Researcher: Where does this site begin, for someone designing a nanobody against it?

Modeller: With a phenylalanine exposed on a helix of the target, a bacterial DUF559 domain-containing protein. An aromatic ring facing outward gives a binder something greasy to cover, but charged residues sit close by. Every structure and outcome we discuss is a computer prediction; none has been tested in the laboratory.

Target sequence: MKPLARQMRREPTAAENRLWQRLKNKQILGYKFRRQHAIDRFIVDFICNQAQLVIEVDGEIHDYTQQQDGIRQEFLESLGLRVIRFRNEEVLEHIDGVVEEIVRYLEQNPTP

Starting nanobody, the first parent: EVQLVESGGGLVQAGGSLRLSCVASGIISSTSPLAWYRQPPGNERDWVATIITRGTFYADSVKGRFTVSRDNAKNTLYLQMNSLEPEDTATYYCWDNSNRIWGQGTLVTVSS

In silico complex, binder last:
Amino acid sequence: MKPLARQMRREPTAAENRLWQRLKNKQILGYKFRRQHAIDRFIVDFICNQAQLVIEVDGEIHDYTQQQDGIRQEFLESLGLRVIRFRNEEVLEHIDGVVEEIVRYLEQNPTP
Amino acid sequence: EVQLVESGGGLVQAGGSLRLSCVASGIISSTSPLAWYRQPPGNERDWVATIITRGTFYADSVKGRFTVSRDNAKNTLYLQMNSLEPEDTATYYCWDNSNRIWGQGTLVTVSS
């Protein structure tokens, strides 16, 4: 089987920047998020290890085919990570709702 | 009631090689994600490598030096470790994601 290509860090989108302003500095329930975090060959938009939560803000552009995205998803989940996704429009137009959804996921996995 | 038993650890000089084995005492699905983690002395358990049906994945610190593989007929997960460095010193654990169980660990010590 041919290995998947390594993902590259890129300039954050406007939606990613908007969400980062709400996640940074442990300001949501004291959880620490990192952005553009590498795991193997993949780059995830945001990760909180304490909550085992990956947040991705998806636009129209995809780095991988549908099959390749499935492999990436299976791998991330095999590490115990939950992957939740928001569209750019949700983040830009409904940021408070996005944050509320993130809080719901964080409350399901209390900190150590 | 699956149990995982690691073996193959020991003392090795820097630059040397070891092969770790993890044998399951019960039934492991041939498609279950399996992984190696390691816990350096006095530190947290860190992810090392994962094998799923469609690929293998590695932490940056071991990429190119370690190879994970599995033999489903023998219910065994392997980790081939080459070009060992003192920083690889740790107790190595195998992990079965589907059953969410750890092995007992095998100690690897790499001397300079």

Researcher: Which residues meet in that starting model?

Modeller: Numbering runs sequentially along each chain, not by an antibody scheme. The target's ring is Phe75. The binder's Trp47, Thr50 and Phe57 lie against it, and Trp47 also reaches the target's Leu79. Binder Pro33 and Asn97 touch target Ser78, while binder Arg54 forms a salt bridge with target Glu74. At the edge, binder Lys63 hydrogen-bonds to the backbone of target Asp40.

Researcher: Take two CDR2 substitutions together: Ile52 to Phe and Phe57 to Leu. One adds a ring, the other removes one. What happens?

Modeller: The mutant is strongly disfavored by the calculation, so the parent stays. In the parent, Ile52 rests on target Glu74, and Phe57 covers Asp40, Arg41, Phe42 and Phe75. The mutant has no placement the model trusts, so no new contacts can be read. Leucine offers less surface than phenylalanine, which may weaken that broad contact, but the pair doesn't show which substitution matters.

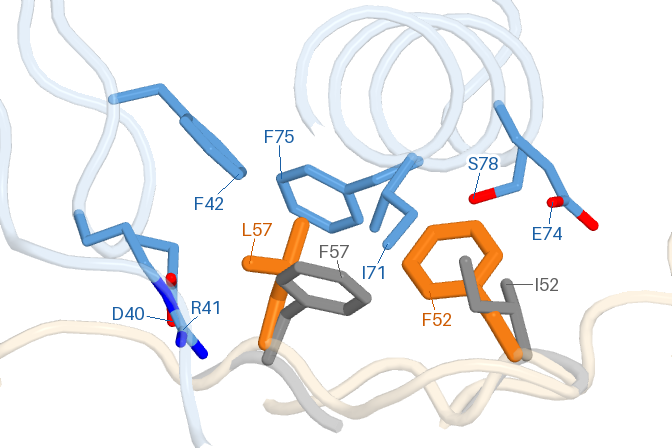
Ile52 to Phe and Phe57 to Leu, laid onto the parent's pose, with old side chains gray, new ones orange and target residues, including Asp40, Phe42, Glu74 and Phe75, blue. Only one of the repeated predictions is pictured each time, with dashes for its possible hydrogen bonds; the text goes by what most predictions agree on, which may be fewer bonds.

Researcher: Now Arg54 to Ile with Phe57 to Gly, also in CDR2. The first swaps charge for grease; the second removes a side chain.

Modeller: This mutant scores far below the parent, which is kept. Arg54 pairs with target Glu74 and lies along Ile71, while Phe57 has the broad contact just described. Isoleucine has no charge to offer Glu74, and glycine has no ring to offer Phe75. Those losses plausibly contribute, though their shares can't be separated and the model finds no dependable pose.

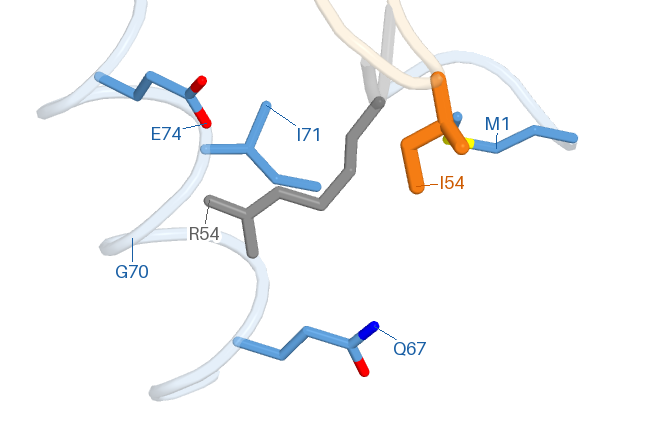
Arg54 to Ile, laid onto the parent's pose, near target Met1, Ile71 and Glu74.

Researcher: What about Phe57 to Tyr alone? The ring stays and gains a hydroxyl.

Modeller: The modelled interface deteriorates badly, and the parent stands. Phe57 sits among target Asp40, Arg41, Phe42 and Phe75, and the tyrosine version gives no reliable arrangement to compare. Because the ring is retained, the added polar group is the likely problem, perhaps because it suits the greasy part of this pocket poorly.

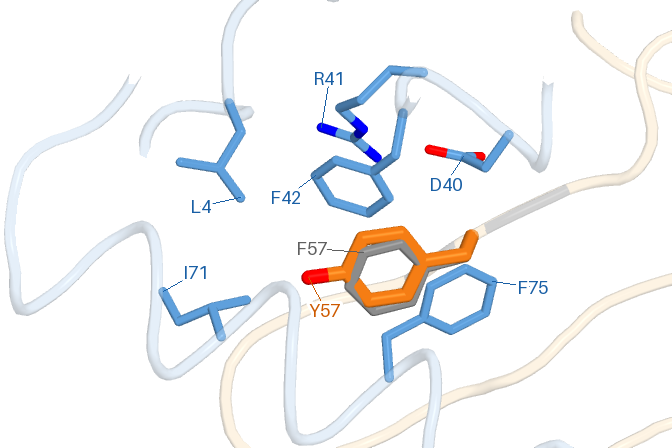
Phe57 to Tyr, laid onto the parent's pose, with target Asp40, Arg41, Phe42 and Phe75.

Researcher: Next door, Tyr58 to Ala cuts a large side chain down to a methyl group. How does that mutant fare?

Modeller: Strongly disfavored; nothing is carried forward. Tyr58 hydrogen-bonds to target Asp40 through its own backbone, which alanine also has. The listed contact therefore doesn't explain the drop. Losing the bulky ring may disturb the loop, but the mutant has no trustworthy pose in which to check that.

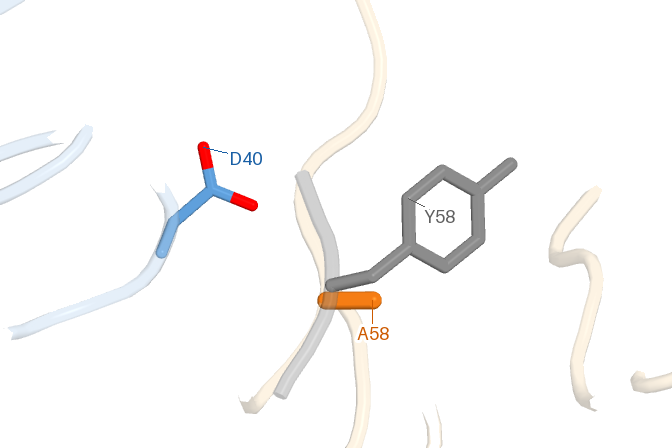
Tyr58 to Ala beside target Asp40.

Researcher: And Thr56 to Asp, which puts a negative charge in the same loop?

Modeller: It scores below the parent, by a plain margin rather than a large one, and is dropped. Thr56 also uses its backbone, here to hydrogen-bond with target Arg41. An acid near an arginine would ordinarily seem welcome, so the contacts leave this result unexplained, and the model settles on no firm position for the aspartate.

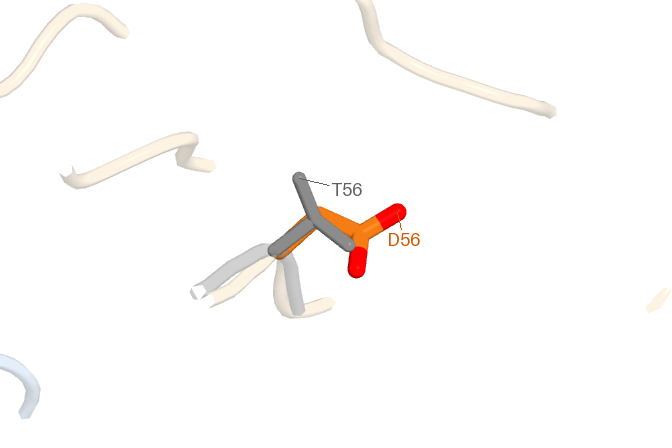
Thr56 to Asp, with no target residue close enough to be drawn.

Researcher: Then a pair with more bulk: Thr50 to Trp and Gly55 to Phe, both in CDR2.

Modeller: The calculation disfavors this mutant strongly, and the parent is unchanged. Thr50 touches target Phe75, whereas Gly55 has no steady contact with the target. Two large rings may simply be too much for the space available. No confident placement emerges, and neither substitution can be blamed alone.

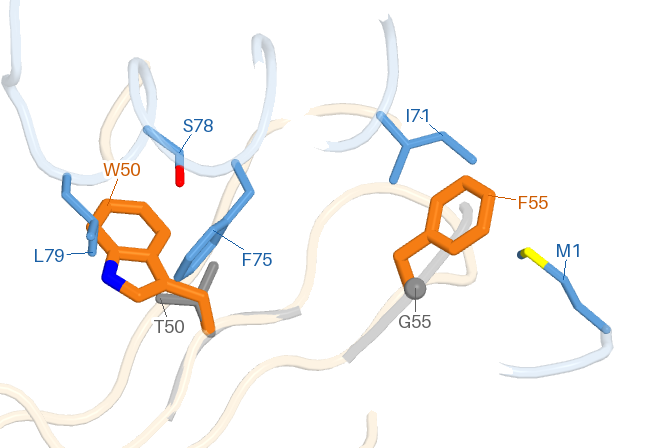
Thr50 to Trp and Gly55 to Phe, laid onto the parent's pose, near target Met1, Phe75, Ser78 and Leu79.

Researcher: Try Thr56 to Trp together with Tyr58 to Phe. That adds a large ring at one position and removes only a hydroxyl at the other.

Modeller: The modelled interface deteriorates, plainly but not drastically, and the parent remains. Both original residues make backbone hydrogen bonds, Thr56 to target Arg41 and Tyr58 to target Asp40. Neither substitution removes the backbone itself, so those contacts don't account for the result. The model offers no secure pose, and the pair leaves the cause open.

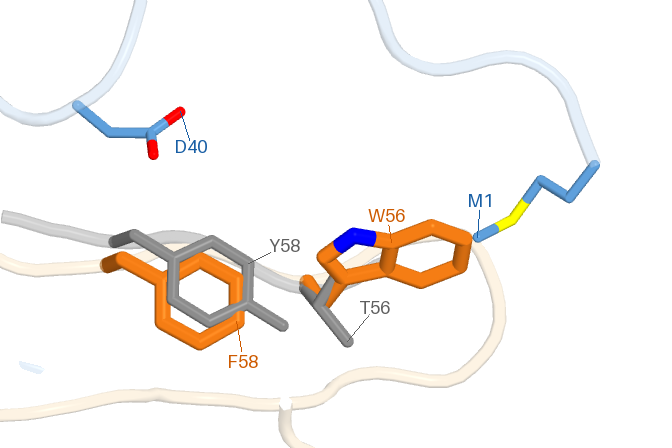
Thr56 to Trp and Tyr58 to Phe, with target Met1 and Asp40.

Researcher: Return to position 50, at the exposed ring. What does Thr50 to Leu do on its own?

Modeller: It is favored by the calculation, a plain gain, and becomes the new parent. Thr50 touched only target Phe75; Leu50 covers Phe75, Ser78 and Leu79. A larger, greasier side chain plausibly suits Phe75 and Leu79 better. The whole pose also shifts. Binder Glu44 gains a salt bridge with target Arg34, Trp95 reaches Gly80, and Asn97 hydrogen-bonds to the backbone of Glu77. In exchange, Ile52 loses its packing on Glu74, Arg54 its contact with Ile71, and Thr56 its hydrogen bond to Arg41.

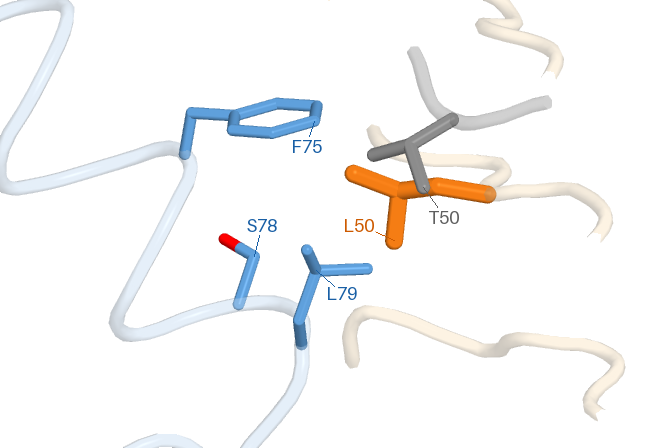
Thr50 to Leu, with target Phe75, Ser78 and Leu79.

Researcher: With leucine now in the parent, consider Leu50 to Glu, similar in length but charged.

Modeller: That mutant scores far below the parent, so leucine stays. Leu50 lies over target Phe75, Ser78 and Leu79, and no believable pose replaces that arrangement. A charge set against Phe75 and Leu79 would give up water for little in return, which is a likely reason for the fall.

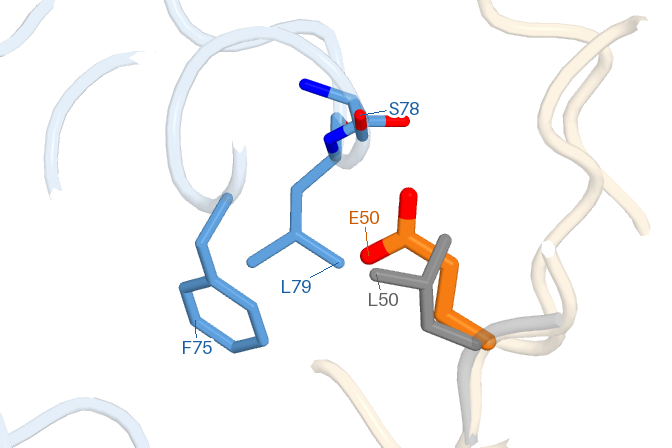
Leu50 to Glu, laid onto the parent's pose, with target Phe75, Ser78 and Leu79.

Researcher: Now a pair: Ala35 to Val in CDR1 and Ile52 to Asn in CDR2. One side chain grows slightly; the other turns polar.

Modeller: The modelled interface improves greatly, and both substitutions enter the parent. Ala35 had no steady target contact, while Val35 meets Leu79. Ile52 only grazed Glu74 and Ser78, while Asn52 hydrogen-bonds to Ser78. Grease facing leucine and an amide facing serine are both sensible matches, though the pair can't divide the credit. Elsewhere, Arg54 now packs against Glu74 and Trp95 reaches Pro110. Asn97 no longer packs on Ser78, and binder Asp60 comes near target Asp40, an unhelpful pairing of like charges.

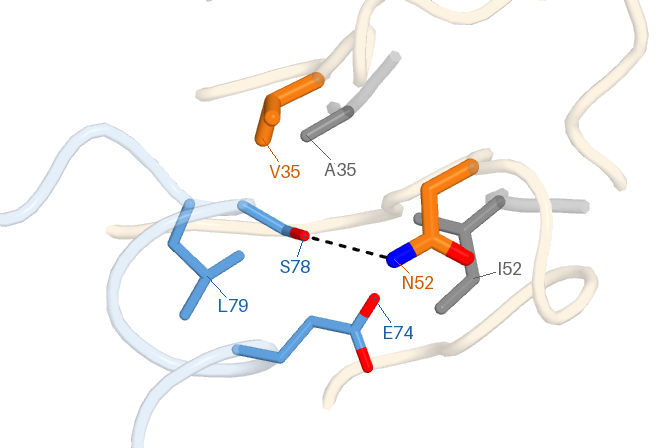
Ala35 to Val and Ile52 to Asn, with target Glu74, Ser78 and Leu79.

Researcher: From that parent, take Arg54 to Ile and Trp95 to Leu. Position 95 is in CDR3, and both substitutions leave aliphatic side chains.

Modeller: Strongly disfavored, so the parent holds. Arg54 had a salt bridge with target Glu74 and packed on Met1 as well; Ile54 only grazes Glu74. Trp95 covered Gln52, Gly80 and Pro110, whereas Leu95 makes slight contact with Leu79 and Gly80. Lost charge pairing and lost aromatic surface both fit the result, without a way to rank them. Tyr37 gains a hydrogen bond to Gln52, but Glu44 loses its salt bridge with Lys32, Tyr93 its packing on Pro112, and Asn97 its bond to the backbone of Gly80.

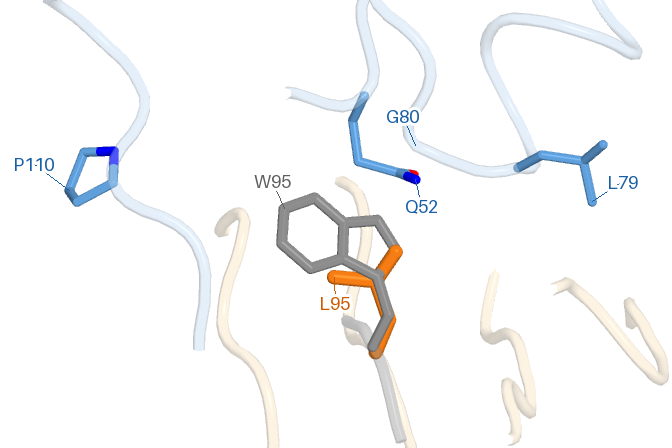
Trp95 to Leu, with target Gln52, Leu79, Gly80 and Pro110.

Researcher: Asn97 to Gln, also in CDR3, keeps the amide but lengthens the side chain. Does the mutant tolerate that?

Modeller: It scores far below the parent and is set aside. Asn97 hydrogen-bonds to the backbone of target Glu77 and Gly80. Gln97 bonds to Asp69 instead, in a shifted pose where Arg100 also loses its hydrogen bond to the backbone of Gly80. Since the chemical group is the same, the extra length is the probable culprit. The shift does separate binder Asp60 from target Asp40, but that relief doesn't rescue the score.

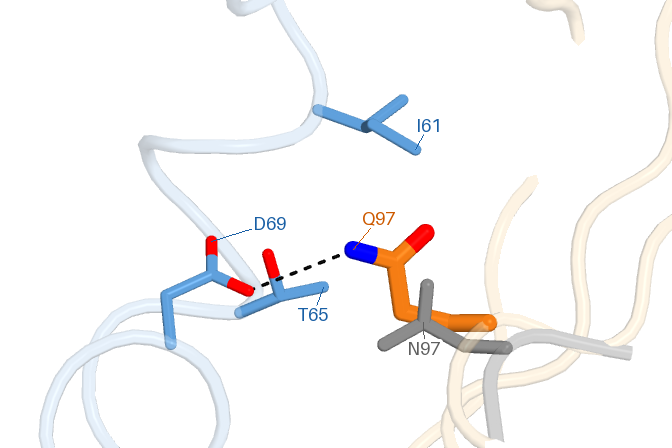
Asn97 to Gln, with the old binder laid onto the new pose, near target Ile61, Thr65 and Asp69.

Researcher: What about Val35 to Ala with Arg54 to Lys? The first trims a side chain, and the second keeps the positive charge.

Modeller: The calculation disfavors it strongly, and the parent is retained. Ala35 loses the contact with target Leu79. Lys54 still lies against Glu74, but without the salt bridge or the contact with Met1. Weaker contact at both positions is a reasonable explanation, with the shares unknown. There are gains: Trp47 meets Ile39, Lys63 forms a salt bridge with Asp40, Asn97 packs on Ser78, and Asp60 moves away from Asp40. Against them, Glu44 loses its salt bridge with Lys32 and Arg45 its contact with Pro112.

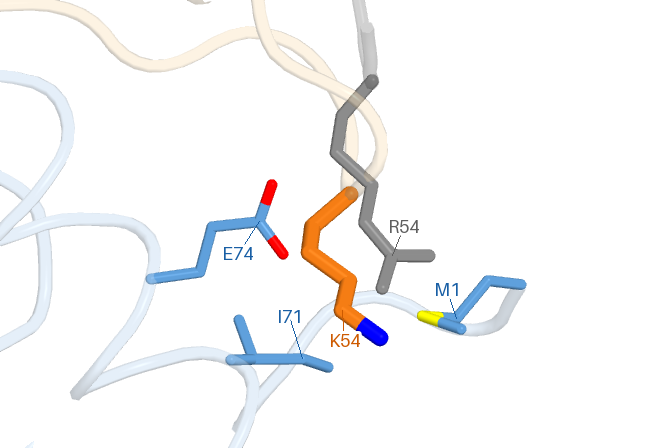
Arg54 to Lys, with target Met1, Ile71 and Glu74.

Researcher: Back to the exposed ring with Leu50 to Lys, this time a positive charge.

Modeller: The modelled interface deteriorates sharply, and Leu50 remains in the parent. Its contacts with target Phe75, Ser78 and Leu79 have no reliable counterpart in the mutant. Glutamate also fared badly here, so the trouble is probably charge of either sign beside greasy residues.

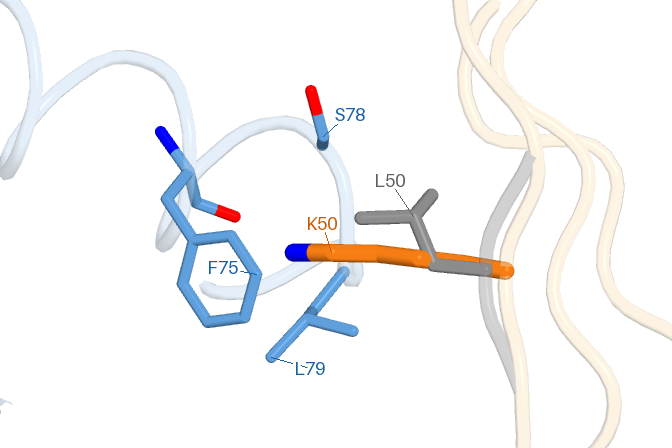
Leu50 to Lys, laid onto the parent's pose, with target Phe75, Ser78 and Leu79.

Researcher: In CDR1, Pro33 to Ile swaps a rigid ring for a flexible, branched chain. What follows?

Modeller: A large drop below the parent, so proline stays. Both Pro33 and Ile33 touch target Ser78, so the local contact doesn't explain the result. The differences appear nearby: Trp47 loses Asp40 and Leu50 loses Phe75, while Tyr37 gains a hydrogen bond to Gln52. The changed shape at position 33 may disturb its neighbours.

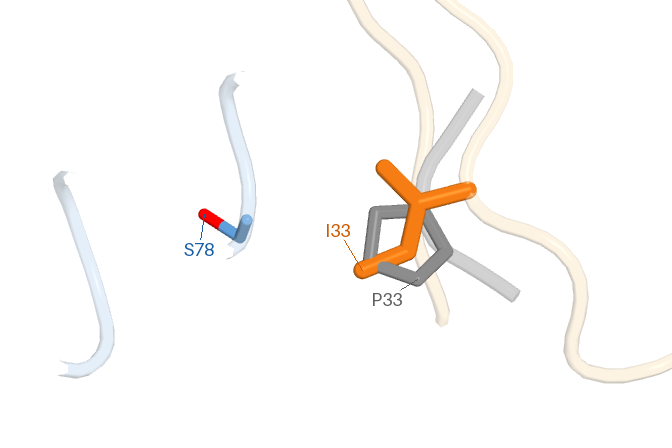
Pro33 to Ile beside target Ser78.

Researcher: And Pro33 to Lys together with Val35 to Ala, both in CDR1?

Modeller: Strongly disfavored again, with no change to the parent. Pro33 touches target Ser78 and Val35 touches Leu79; the mutant yields no pose firm enough to show what replaces them. Alanine has less greasy surface for Leu79, which may contribute, but lysine arrives at the same time and the two effects can't be split.

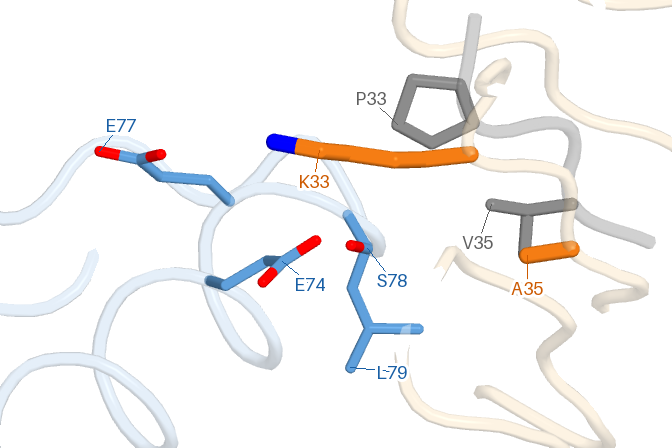
Pro33 to Lys and Val35 to Ala, with target Glu74, Glu77, Ser78 and Leu79.

Researcher: Arg100 to Leu removes a positive charge from CDR3. How does that mutant compare?

Modeller: It falls far below the parent, and arginine is kept. Arg100 hydrogen-bonds to the backbone of target Gly80 and packs on Arg82, despite the like charges there. Leucine would ease that repulsion but can't make the hydrogen bond, which is the likelier reason for the loss. The model gives no settled pose for it.

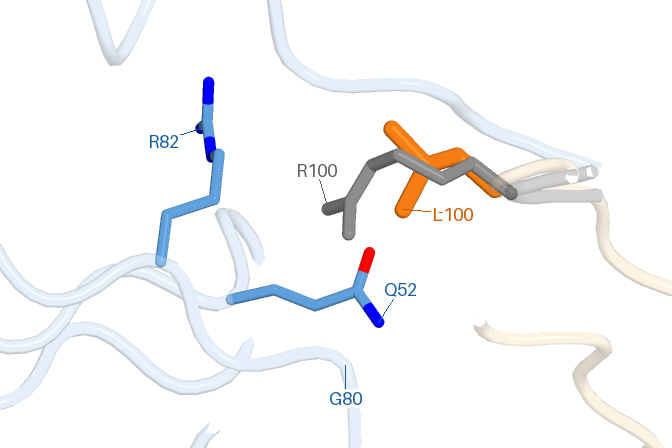
Arg100 to Leu, laid onto the parent's pose, with target Gln52, Gly80 and Arg82.

Researcher: Finally, Leu50 to His with Asn97 to Tyr, one ring in CDR2 and one in CDR3.

Modeller: The calculation strongly disfavors this mutant, and the parent stands. Leu50 covers target Phe75, Ser78 and Leu79, while Asn97 bonds to the backbone of Glu77 and Gly80. Histidine is more polar than leucine, and tyrosine is much bulkier than asparagine, so either could upset the fit. No dependable pose shows which does.

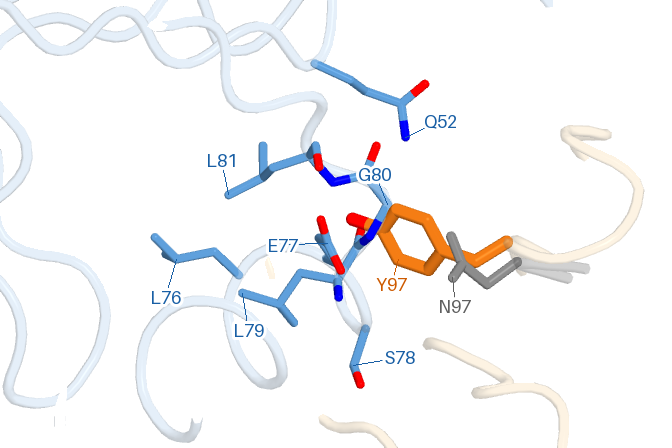
Asn97 to Tyr, laid onto the parent's pose, with target Glu77, Ser78, Leu79 and Gly80.

Researcher: Which design is best overall, then?

Modeller: The one carrying Ala35 to Val, Thr50 to Leu and Ile52 to Asn. It scores far above the starting design, and its modelled interface is confident.

Final design: EVQLVESGGGLVQAGGSLRLSCVASGIISSTSPLVWYRQPPGNERDWVALINTRGTFYADSVKGRFTVSRDNAKNTLYLQMNSLEPEDTATYYCWDNSNRIWGQGTLVTVSS

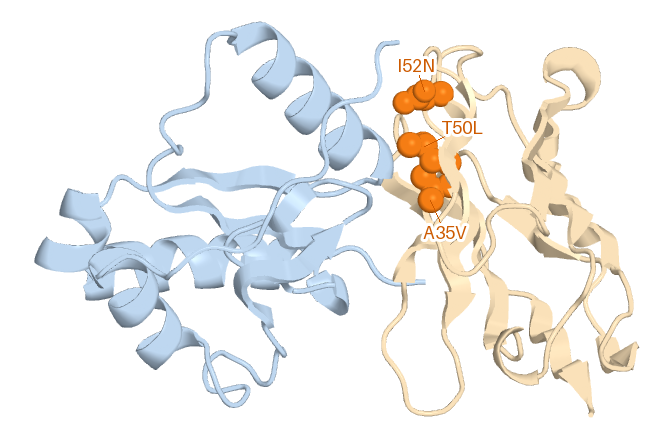
The whole final complex, with the target pale blue, the binder pale orange and the side chains that differ from the start shown as orange spheres.

Researcher: What does this target want from a binder?

Modeller: The predictions favor a greasy centre with well-placed polar contacts around it. Over target Phe75 and Leu79, binder position 50 wants a mid-sized aliphatic side chain: leucine scores above threonine, and glutamate and lysine both fail. Position 57 appears to want a plain phenylalanine ring, since tyrosine fails alone, though that was tested only in the starting parent. Valine at 35 and asparagine at 52 suit Leu79 and Ser78, but they arrived together, so their separate value is uncertain. Proline is favored over isoleucine at 33.

Around that centre, position 97 wants asparagine's short amide for the backbone of Glu77 and Gly80, and position 100 wants arginine rather than leucine. Arginine at 54, facing Glu74, and tryptophan at 95, over Gln52, Gly80 and Pro110, look valuable, but their replacements were tried only in pairs. The final model also has Glu44 pairing with target Lys32 and Arg34, and Trp102 covering the tail at Thr111 and Pro112; neither residue was varied.

What the predictions advise against is charge over Phe75, a longer amide at 97, and trimming Tyr58 to alanine. Asp60 near target Asp40 remains a possible weak spot, and no substitution there was tried.